# Fitting a nanobody to an aromatic surface on an acyl carrier protein

How does a binder cover a greasy surface without burying polar groups that have no partner? That is the problem posed by this acyl carrier protein from Campylobacterales. Its Tyr43, Trp44, Trp48, Leu51 and Tyr52 form a hydrophobic helical face, with Leu26 and Trp34 in loops nearby. Such side chains call for close packing, while the backbone around them still needs hydrogen bonds.

The target sequence: MDKENFKLLLKKANFNKRTFSQYLGLKYQSVNSWGNNGRNIPYWVESWLNLYIDNNRCKKIQEMLKDSGICK

The starting nanobody, of 121 residues: QVQLQESGGGLVQAGGSLRLSCTYSGQTLSILQMGWFRQAPGKERETVATIFMKGGFTQYADAVKGRFTISRDNAKDTVYLEMNSLKPEDTAVYYCASLTGGDGDDAFENWGQGTQVTVSS

Residues are numbered sequentially along each chain, not by an antibody scheme. All structures and binding effects here are predicted by computation; none is measured. Every mutation is in the binder, and each variant is compared with the parent sequence, meaning the best design so far.

At the start, the binder's CDR2 loop lays Phe52 and Phe57 on the helical face. Leu32 from CDR1 and Leu99 from CDR3 meet the target's Trp44, and the acidic tip of CDR3 reaches toward its Arg39 and Tyr43.

## The CDR3 tip and the edge of CDR2

What happens when CDR3 receives two aromatic rings, Gly104Tyr and Asp106Phe? The pair is predicted to be tolerated, with no clear gain, so the parent sequence stays. Gly104 only grazes the target's Asn40 and Pro42, whereas tyrosine packs against its Arg39 and hydrogen bonds to it. Phe106 keeps the aspartate's contact with target Pro42 but loses both the packing on Tyr43 and the hydrogen bond to its backbone. Gain and loss may cancel.

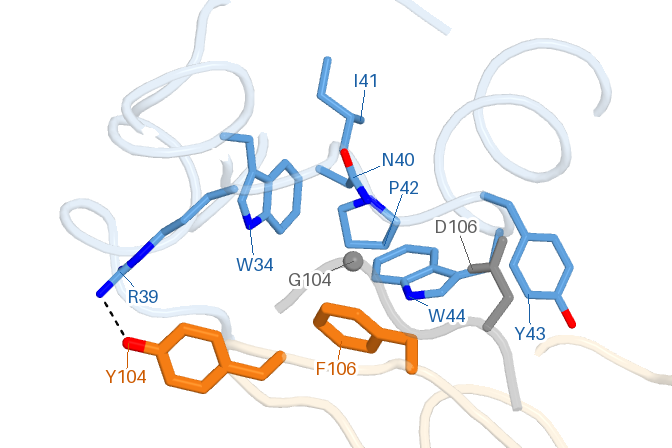
Gly104Tyr and Asp106Phe near the target's Arg39, Pro42 and Tyr43, with old side chains gray, new ones orange and target residues blue. Each close-up shows one of several predicted models, with close polar atoms joined by dashes; the text counts only contacts that most of the models share.

And Gly104Val on its own? This is computed to be unfavorable and is dropped. The glycine's light touch on target Asn40 and Pro42 gives way to a complex that cannot be placed reliably. Since tyrosine is accommodated in the previous variant, size seems an unlikely cause; valine's branching next to the backbone may restrict the loop.

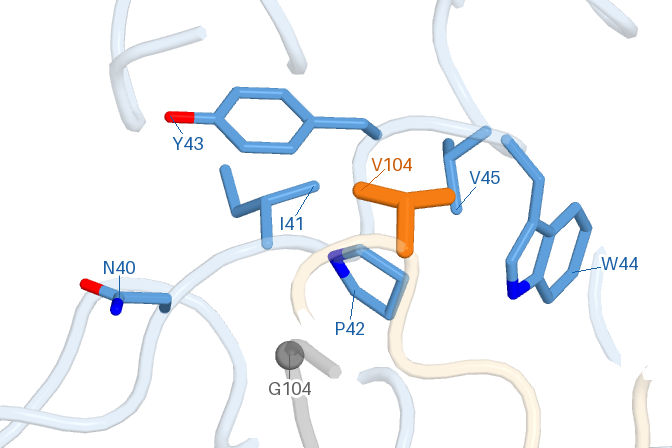
Gly104Val, laid onto the parent's pose, near the target's Asn40, Pro42 and Tyr43.

In CDR2, what comes of Phe57Leu with Gln59Tyr? Together they are predicted to diminish binding, and neither is kept. In the parent sequence, Phe57 spans the target's Trp48, Leu51, Tyr52 and Asn55, and Gln59 rests on Leu51. The variant has no dependable pose, so the smaller residue at 57 and the larger one at 59 both remain suspects.

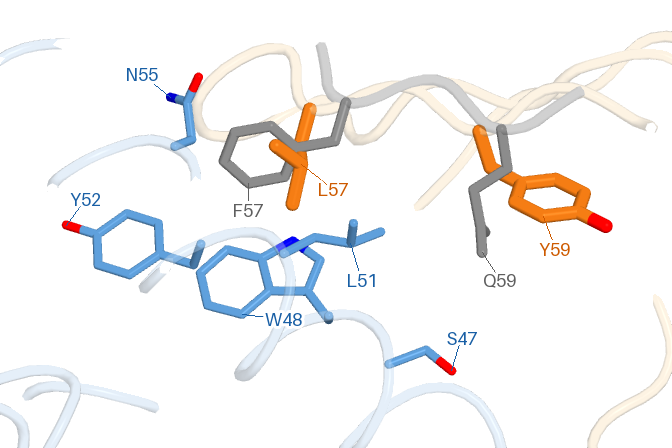
Phe57Leu and Gln59Tyr beside the target's Trp48, Leu51, Tyr52 and Asn55.

How does CDR3 respond to Asp103Thr and Asp105Ser? The combination is computed to be favorable and becomes the parent sequence. The contacts do not explain why: Asp103 gives up a salt bridge to the target's Arg39, threonine finds no steady partner, and position 105 goes from no stable contact to brushing target Trp44. Perhaps a less negative loop pays less to shed water beside a hydrophobic surface.

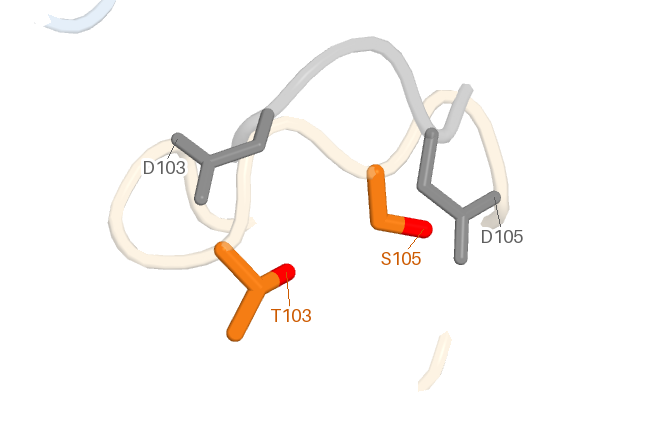
Asp103Thr and Asp105Ser, with the old binder laid onto the new pose and no target residue close enough to draw.

## The helical face and its borders

What do Phe52Tyr, Lys54Arg and Asp106Leu do together? They are predicted to be highly damaging and are discarded, with no trustworthy pose to inspect. In the parent sequence, Phe52 sits against the target's Trp44, Ser47, Trp48 and Leu51. Lys54 lies along target Tyr23 and Leu24, with a backbone hydrogen bond to Trp48, and Asp106 bonds to the backbone of Tyr43. An added hydroxyl, a bulkier charged group or the loss of the carboxylate could each be responsible.

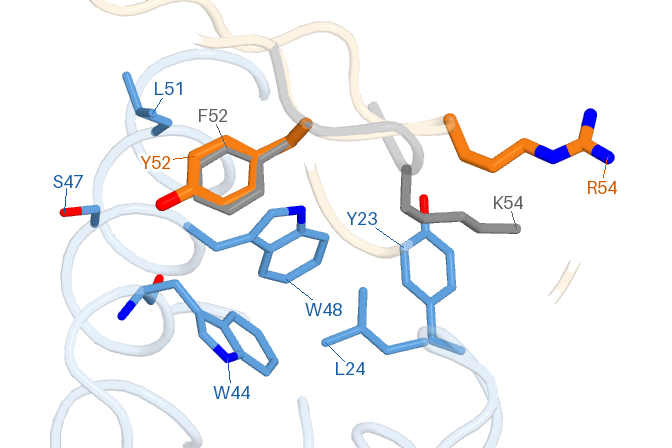
Phe52Tyr and Lys54Arg, laid onto the parent's pose, near the target's Tyr23, Leu24, Trp44 and Trp48.

Now take Phe57Val with Gly101Tyr: which way does it go? The result is computed to be unfavorable, the pose is uncertain, and the parent sequence stands. Valine probably covers less of the target's Trp48 and Tyr52 than phenylalanine does. Tyrosine also adds a large ring where glycine just reaches target Leu26, and the two effects cannot be separated.

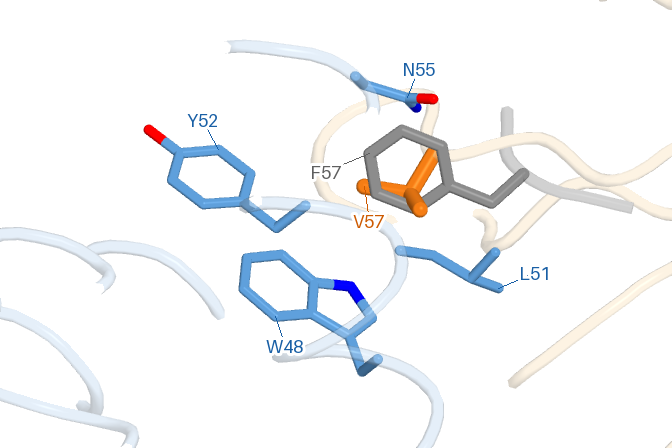
Phe57Val facing the target's Trp48, Leu51, Tyr52 and Asn55.

What about two aliphatic side chains, Phe52Met and Lys54Leu? This variant is predicted to diminish binding sharply and is set aside without a reliable pose. Methionine is greasy but lacks a flat face for the target's tryptophans, and leucine lacks lysine's reach and charge beside target Tyr23. Hydrophobicity alone appears insufficient.

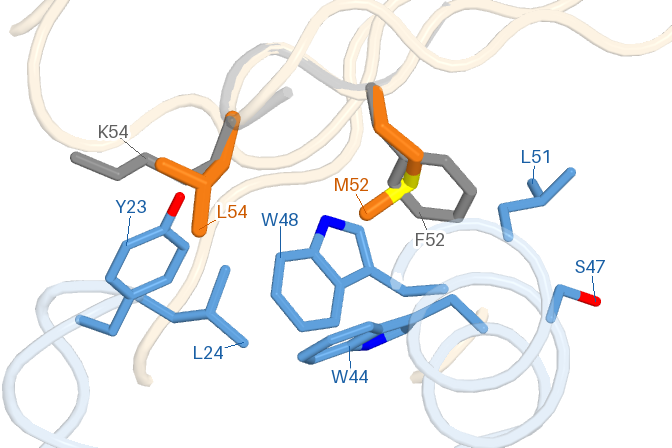
Phe52Met and Lys54Leu, laid onto the parent's pose, among the target's Tyr23, Leu24, Trp48 and Leu51.

Suppose the mutations are Leu32Glu and Asp106Ser. What follows? They are computed to be strongly unfavorable, yield no convincing pose and are not retained. Glutamate puts a charge where leucine packs on the target's Trp44, which is probably costly. Serine may also be too short to reproduce the aspartate's contacts with target Pro42 and Tyr43.

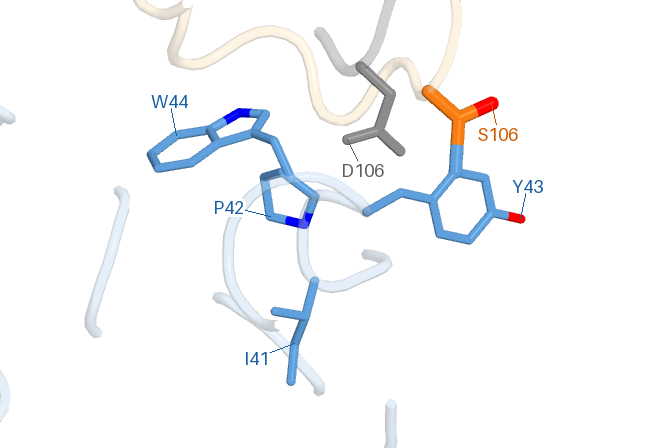
Asp106Ser beside the target's Pro42, Tyr43 and Trp44.

What does Phe52Gly do alone? It is predicted to be severely damaging and is rejected. Glycine removes the whole side chain that meets the target's Trp44, Ser47, Trp48 and Leu51, and the binder no longer settles into a clear position. With only one mutation, the loss can be assigned to position 52, plausibly through a cavity in the middle of the interface.

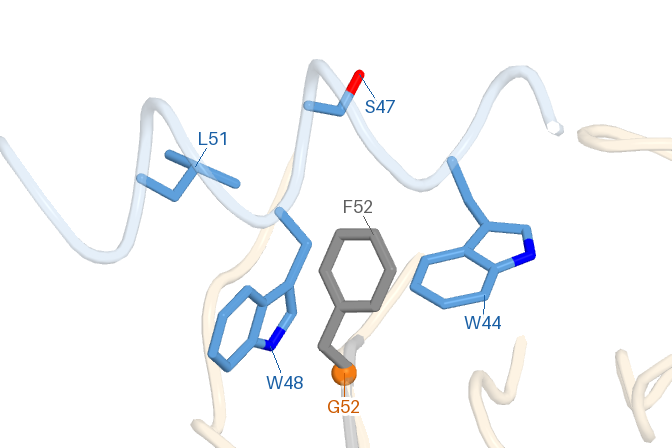
Phe52Gly, laid onto the parent's pose, opposite the target's Trp44, Ser47, Trp48 and Leu51.

## Around the target's Trp44 and Trp48

What difference does the extra methyl group of Ser105Thr make? It is computed to be neutral, and serine stays. The faint contact with the target's Trp44 disappears, while the binder's Leu99 picks up packing on target Tyr43. Position 105 seems to contribute little directly.

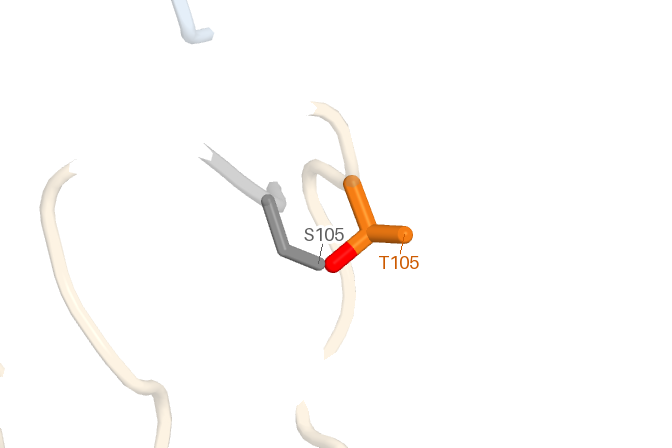
Ser105Thr, with no target residue near enough to be drawn.

How do Phe52His and Gly101Val fare? The pair is predicted to diminish binding greatly and goes no further. No pose is secure, but histidine's smaller, polar ring is probably a poor substitute against the target's Trp48 and Leu51. Any effect of valine near target Leu26 is hidden in the joint result.

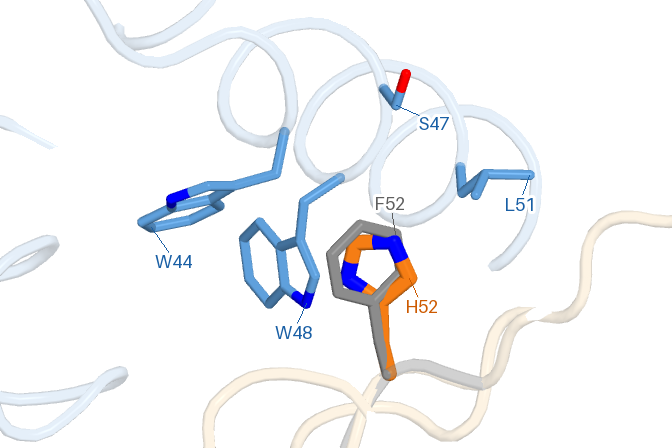
Phe52His, laid onto the parent's pose, by the target's Trp44, Ser47, Trp48 and Leu51.

And if Phe52Gly is combined with Gly101Phe? This is computed to be very unfavorable and is also left behind, again without a firm pose. A ring added near the target's Leu26 does not make up for the one removed from its helical face. Since Phe52Gly alone is predicted to be so costly, we learn little about position 101.

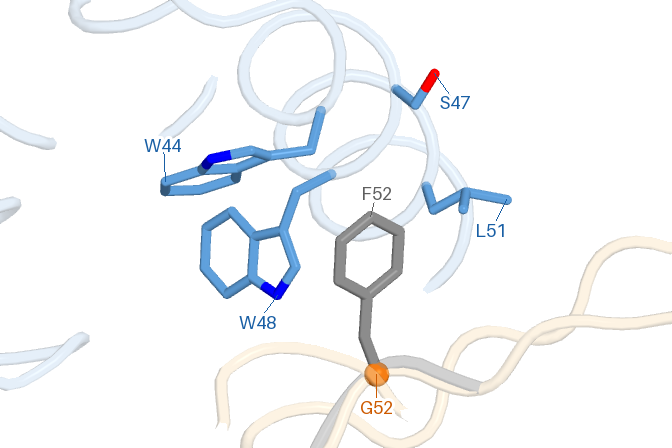
Phe52Gly from the double mutant, laid onto the parent's pose, with the target's Trp44, Ser47, Trp48 and Leu51.

Where does Phe52Ile come out? Isoleucine is predicted to be highly damaging, so phenylalanine remains. The packing on the target's Trp44, Trp48 and Leu51 gives way to an unresolved pose, even though the position is still hydrophobic. The pattern across these variants suggests a need for a flat, nonpolar ring of just this size.

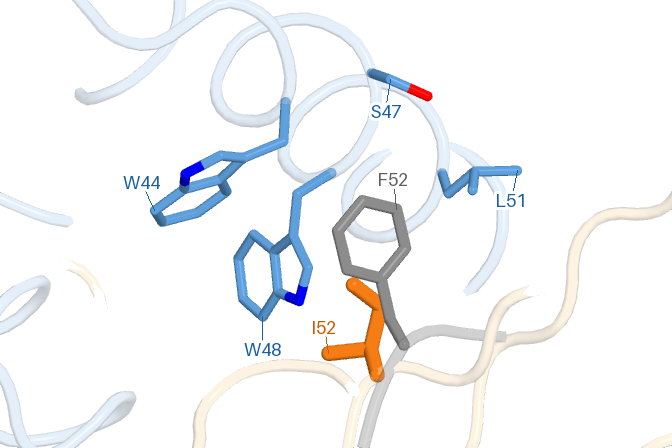
Phe52Ile against the target's Trp44, Ser47, Trp48 and Leu51.

At the base of CDR3, what is the effect of Leu99Gln? It is predicted to boost binding and joins the parent sequence. Leucine packs on the target's Trp44, glutamine only skims it, and the binder's Phe52 loses its contact with target Ser47. These contacts do not account for the gain, which may instead reflect how the loop sits.

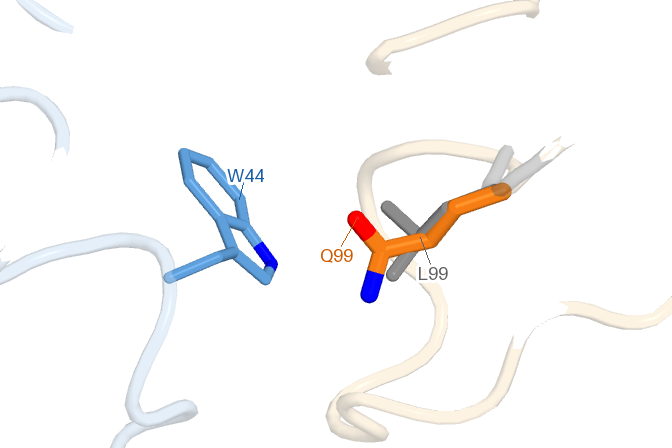
Leu99Gln next to the target's Trp44.

What happens with Phe57Leu by itself? It is computed to be strongly unfavorable and is not adopted. Leucine still meets the same target residues, Trp48, Leu51, Tyr52 and Asn55, so their identity does not explain the loss. A broad ring probably fits this aromatic surface more closely, consistent with the earlier leucine and valine variants.

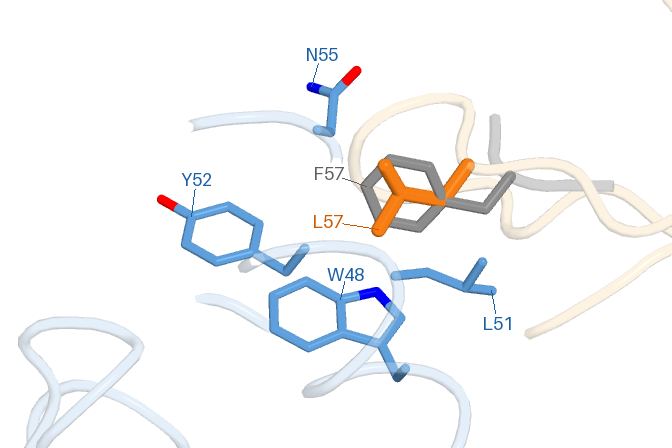
Phe57Leu on the target's Trp48, Leu51, Tyr52 and Asn55.

## The patch around the target's Leu26

What do Ser30Arg in CDR1 and Gly101Leu in CDR3 bring? Together they are predicted to be advantageous, and both enter the parent sequence. The binder's serine has no steady contact, and arginine merely brushes the target's Gly25. Where glycine grazes target Leu26, leucine packs on both Leu26 and Trp44. This hydrophobic bridge is a plausible contributor, though neither mutation is tested alone.

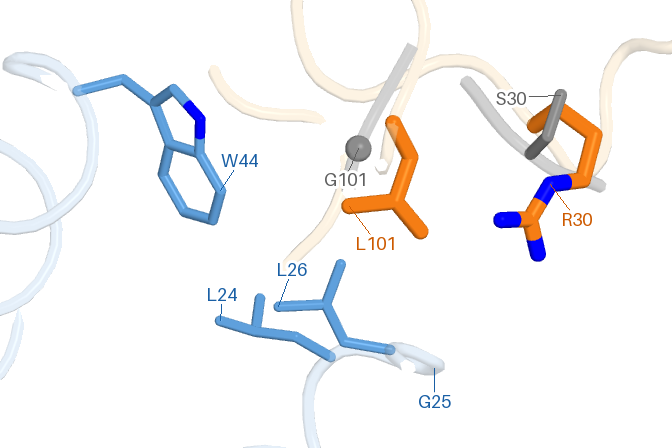
Ser30Arg and Gly101Leu near the target's Leu24, Gly25, Leu26 and Trp44.

How does the loop take Thr103Pro? The mutation is predicted to diminish binding, and the parent sequence is unchanged. Threonine has no stable partner, while proline packs on the target's Ser30 and makes a backbone hydrogen bond to its Trp34. The binder's Ser105 also gains a backbone hydrogen bond to target Trp44, but Asp106 loses its bond to that residue's backbone. The rigid ring may create new contacts at the expense of the loop's fit further along.

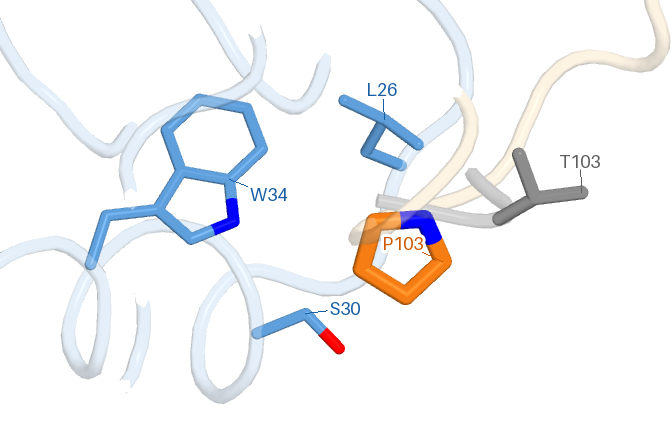
Thr103Pro by the target's Leu26, Ser30 and Trp34, with the old binder laid onto the new pose.

What if Thr103Pro is flanked by Gly102Ser and Gly104Tyr? The trio is computed to be favorable and is carried forward. Position 102 goes from grazing the target's Leu26 to a backbone hydrogen bond with its Trp44. Proline packs on target Leu26, Ser30 and Trp34 and keeps the backbone bond to Trp34, while Tyr104 lightly touches target Ser30 as well as Pro42.

Elsewhere, the binder's Lys54 trades packing on target Leu24 for a hydrogen bond to the backbone of Tyr23, and Asp106 retains its bond to Trp44. Because proline alone is predicted to be damaging, one or both neighbors probably help the loop accommodate it.

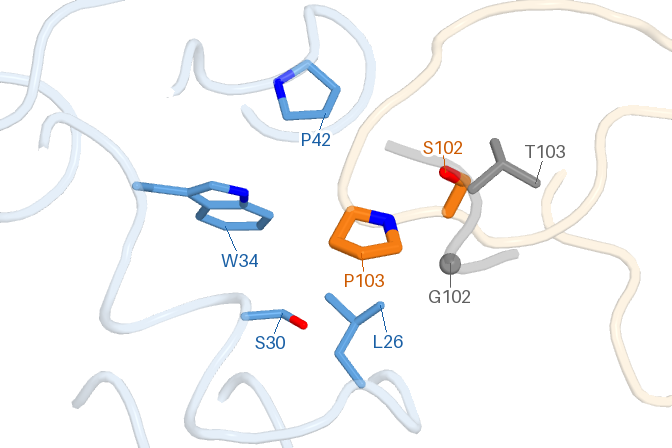
Gly102Ser and Thr103Pro near the target's Leu26, Ser30, Trp34 and Pro42, with the old binder laid onto the new pose.

## The whole interface

This last variant is the best overall, carrying Ser30Arg, Leu99Gln, Gly101Leu, Gly102Ser, Asp103Pro, Gly104Tyr and Asp105Ser relative to the start. It is predicted to bind far better than the starting nanobody, although confidence in its modelled interface is only moderate.

Its sequence: QVQLQESGGGLVQAGGSLRLSCTYSGQTLRILQMGWFRQAPGKERETVATIFMKGGFTQYADAVKGRFTISRDNAKDTVYLEMNSLKPEDTAVYYCASQTLSPYSDAFENWGQGTQVTVSS

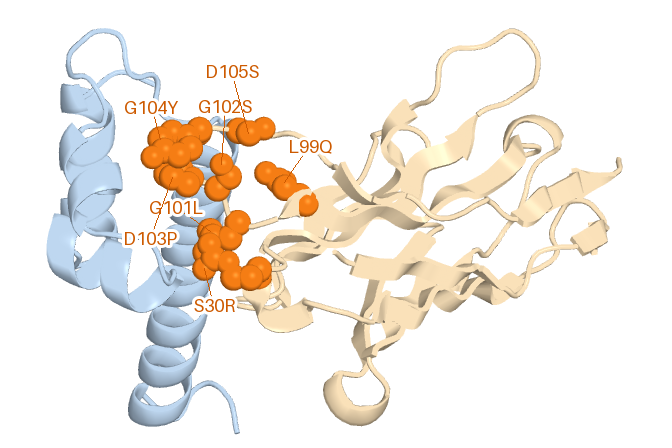
The final complex, with the target pale blue, the binder pale orange and side chains that differ from the start as orange spheres.

So what does this target want? Above all, the predictions favor phenylalanines at binder positions 52 and 57, set against the target's Trp48 and Leu51. Around them, they favor leucines at 32 and 101 to cover target Trp44, with Leu101 extending to Leu26, and they retain Lys54 and Asp106 as polar partners for the target's backbone. In CDR3 they prefer Gln99 and a less acidic tip, with Pro103 against target Trp34 when it is accompanied by Ser102 and Tyr104.

They disfavor smaller or aliphatic replacements for either phenylalanine, valine at 104, and proline at 103 between two glycines. Polar rings at 52 and a charge at 32 also look risky, though these appear only alongside other mutations.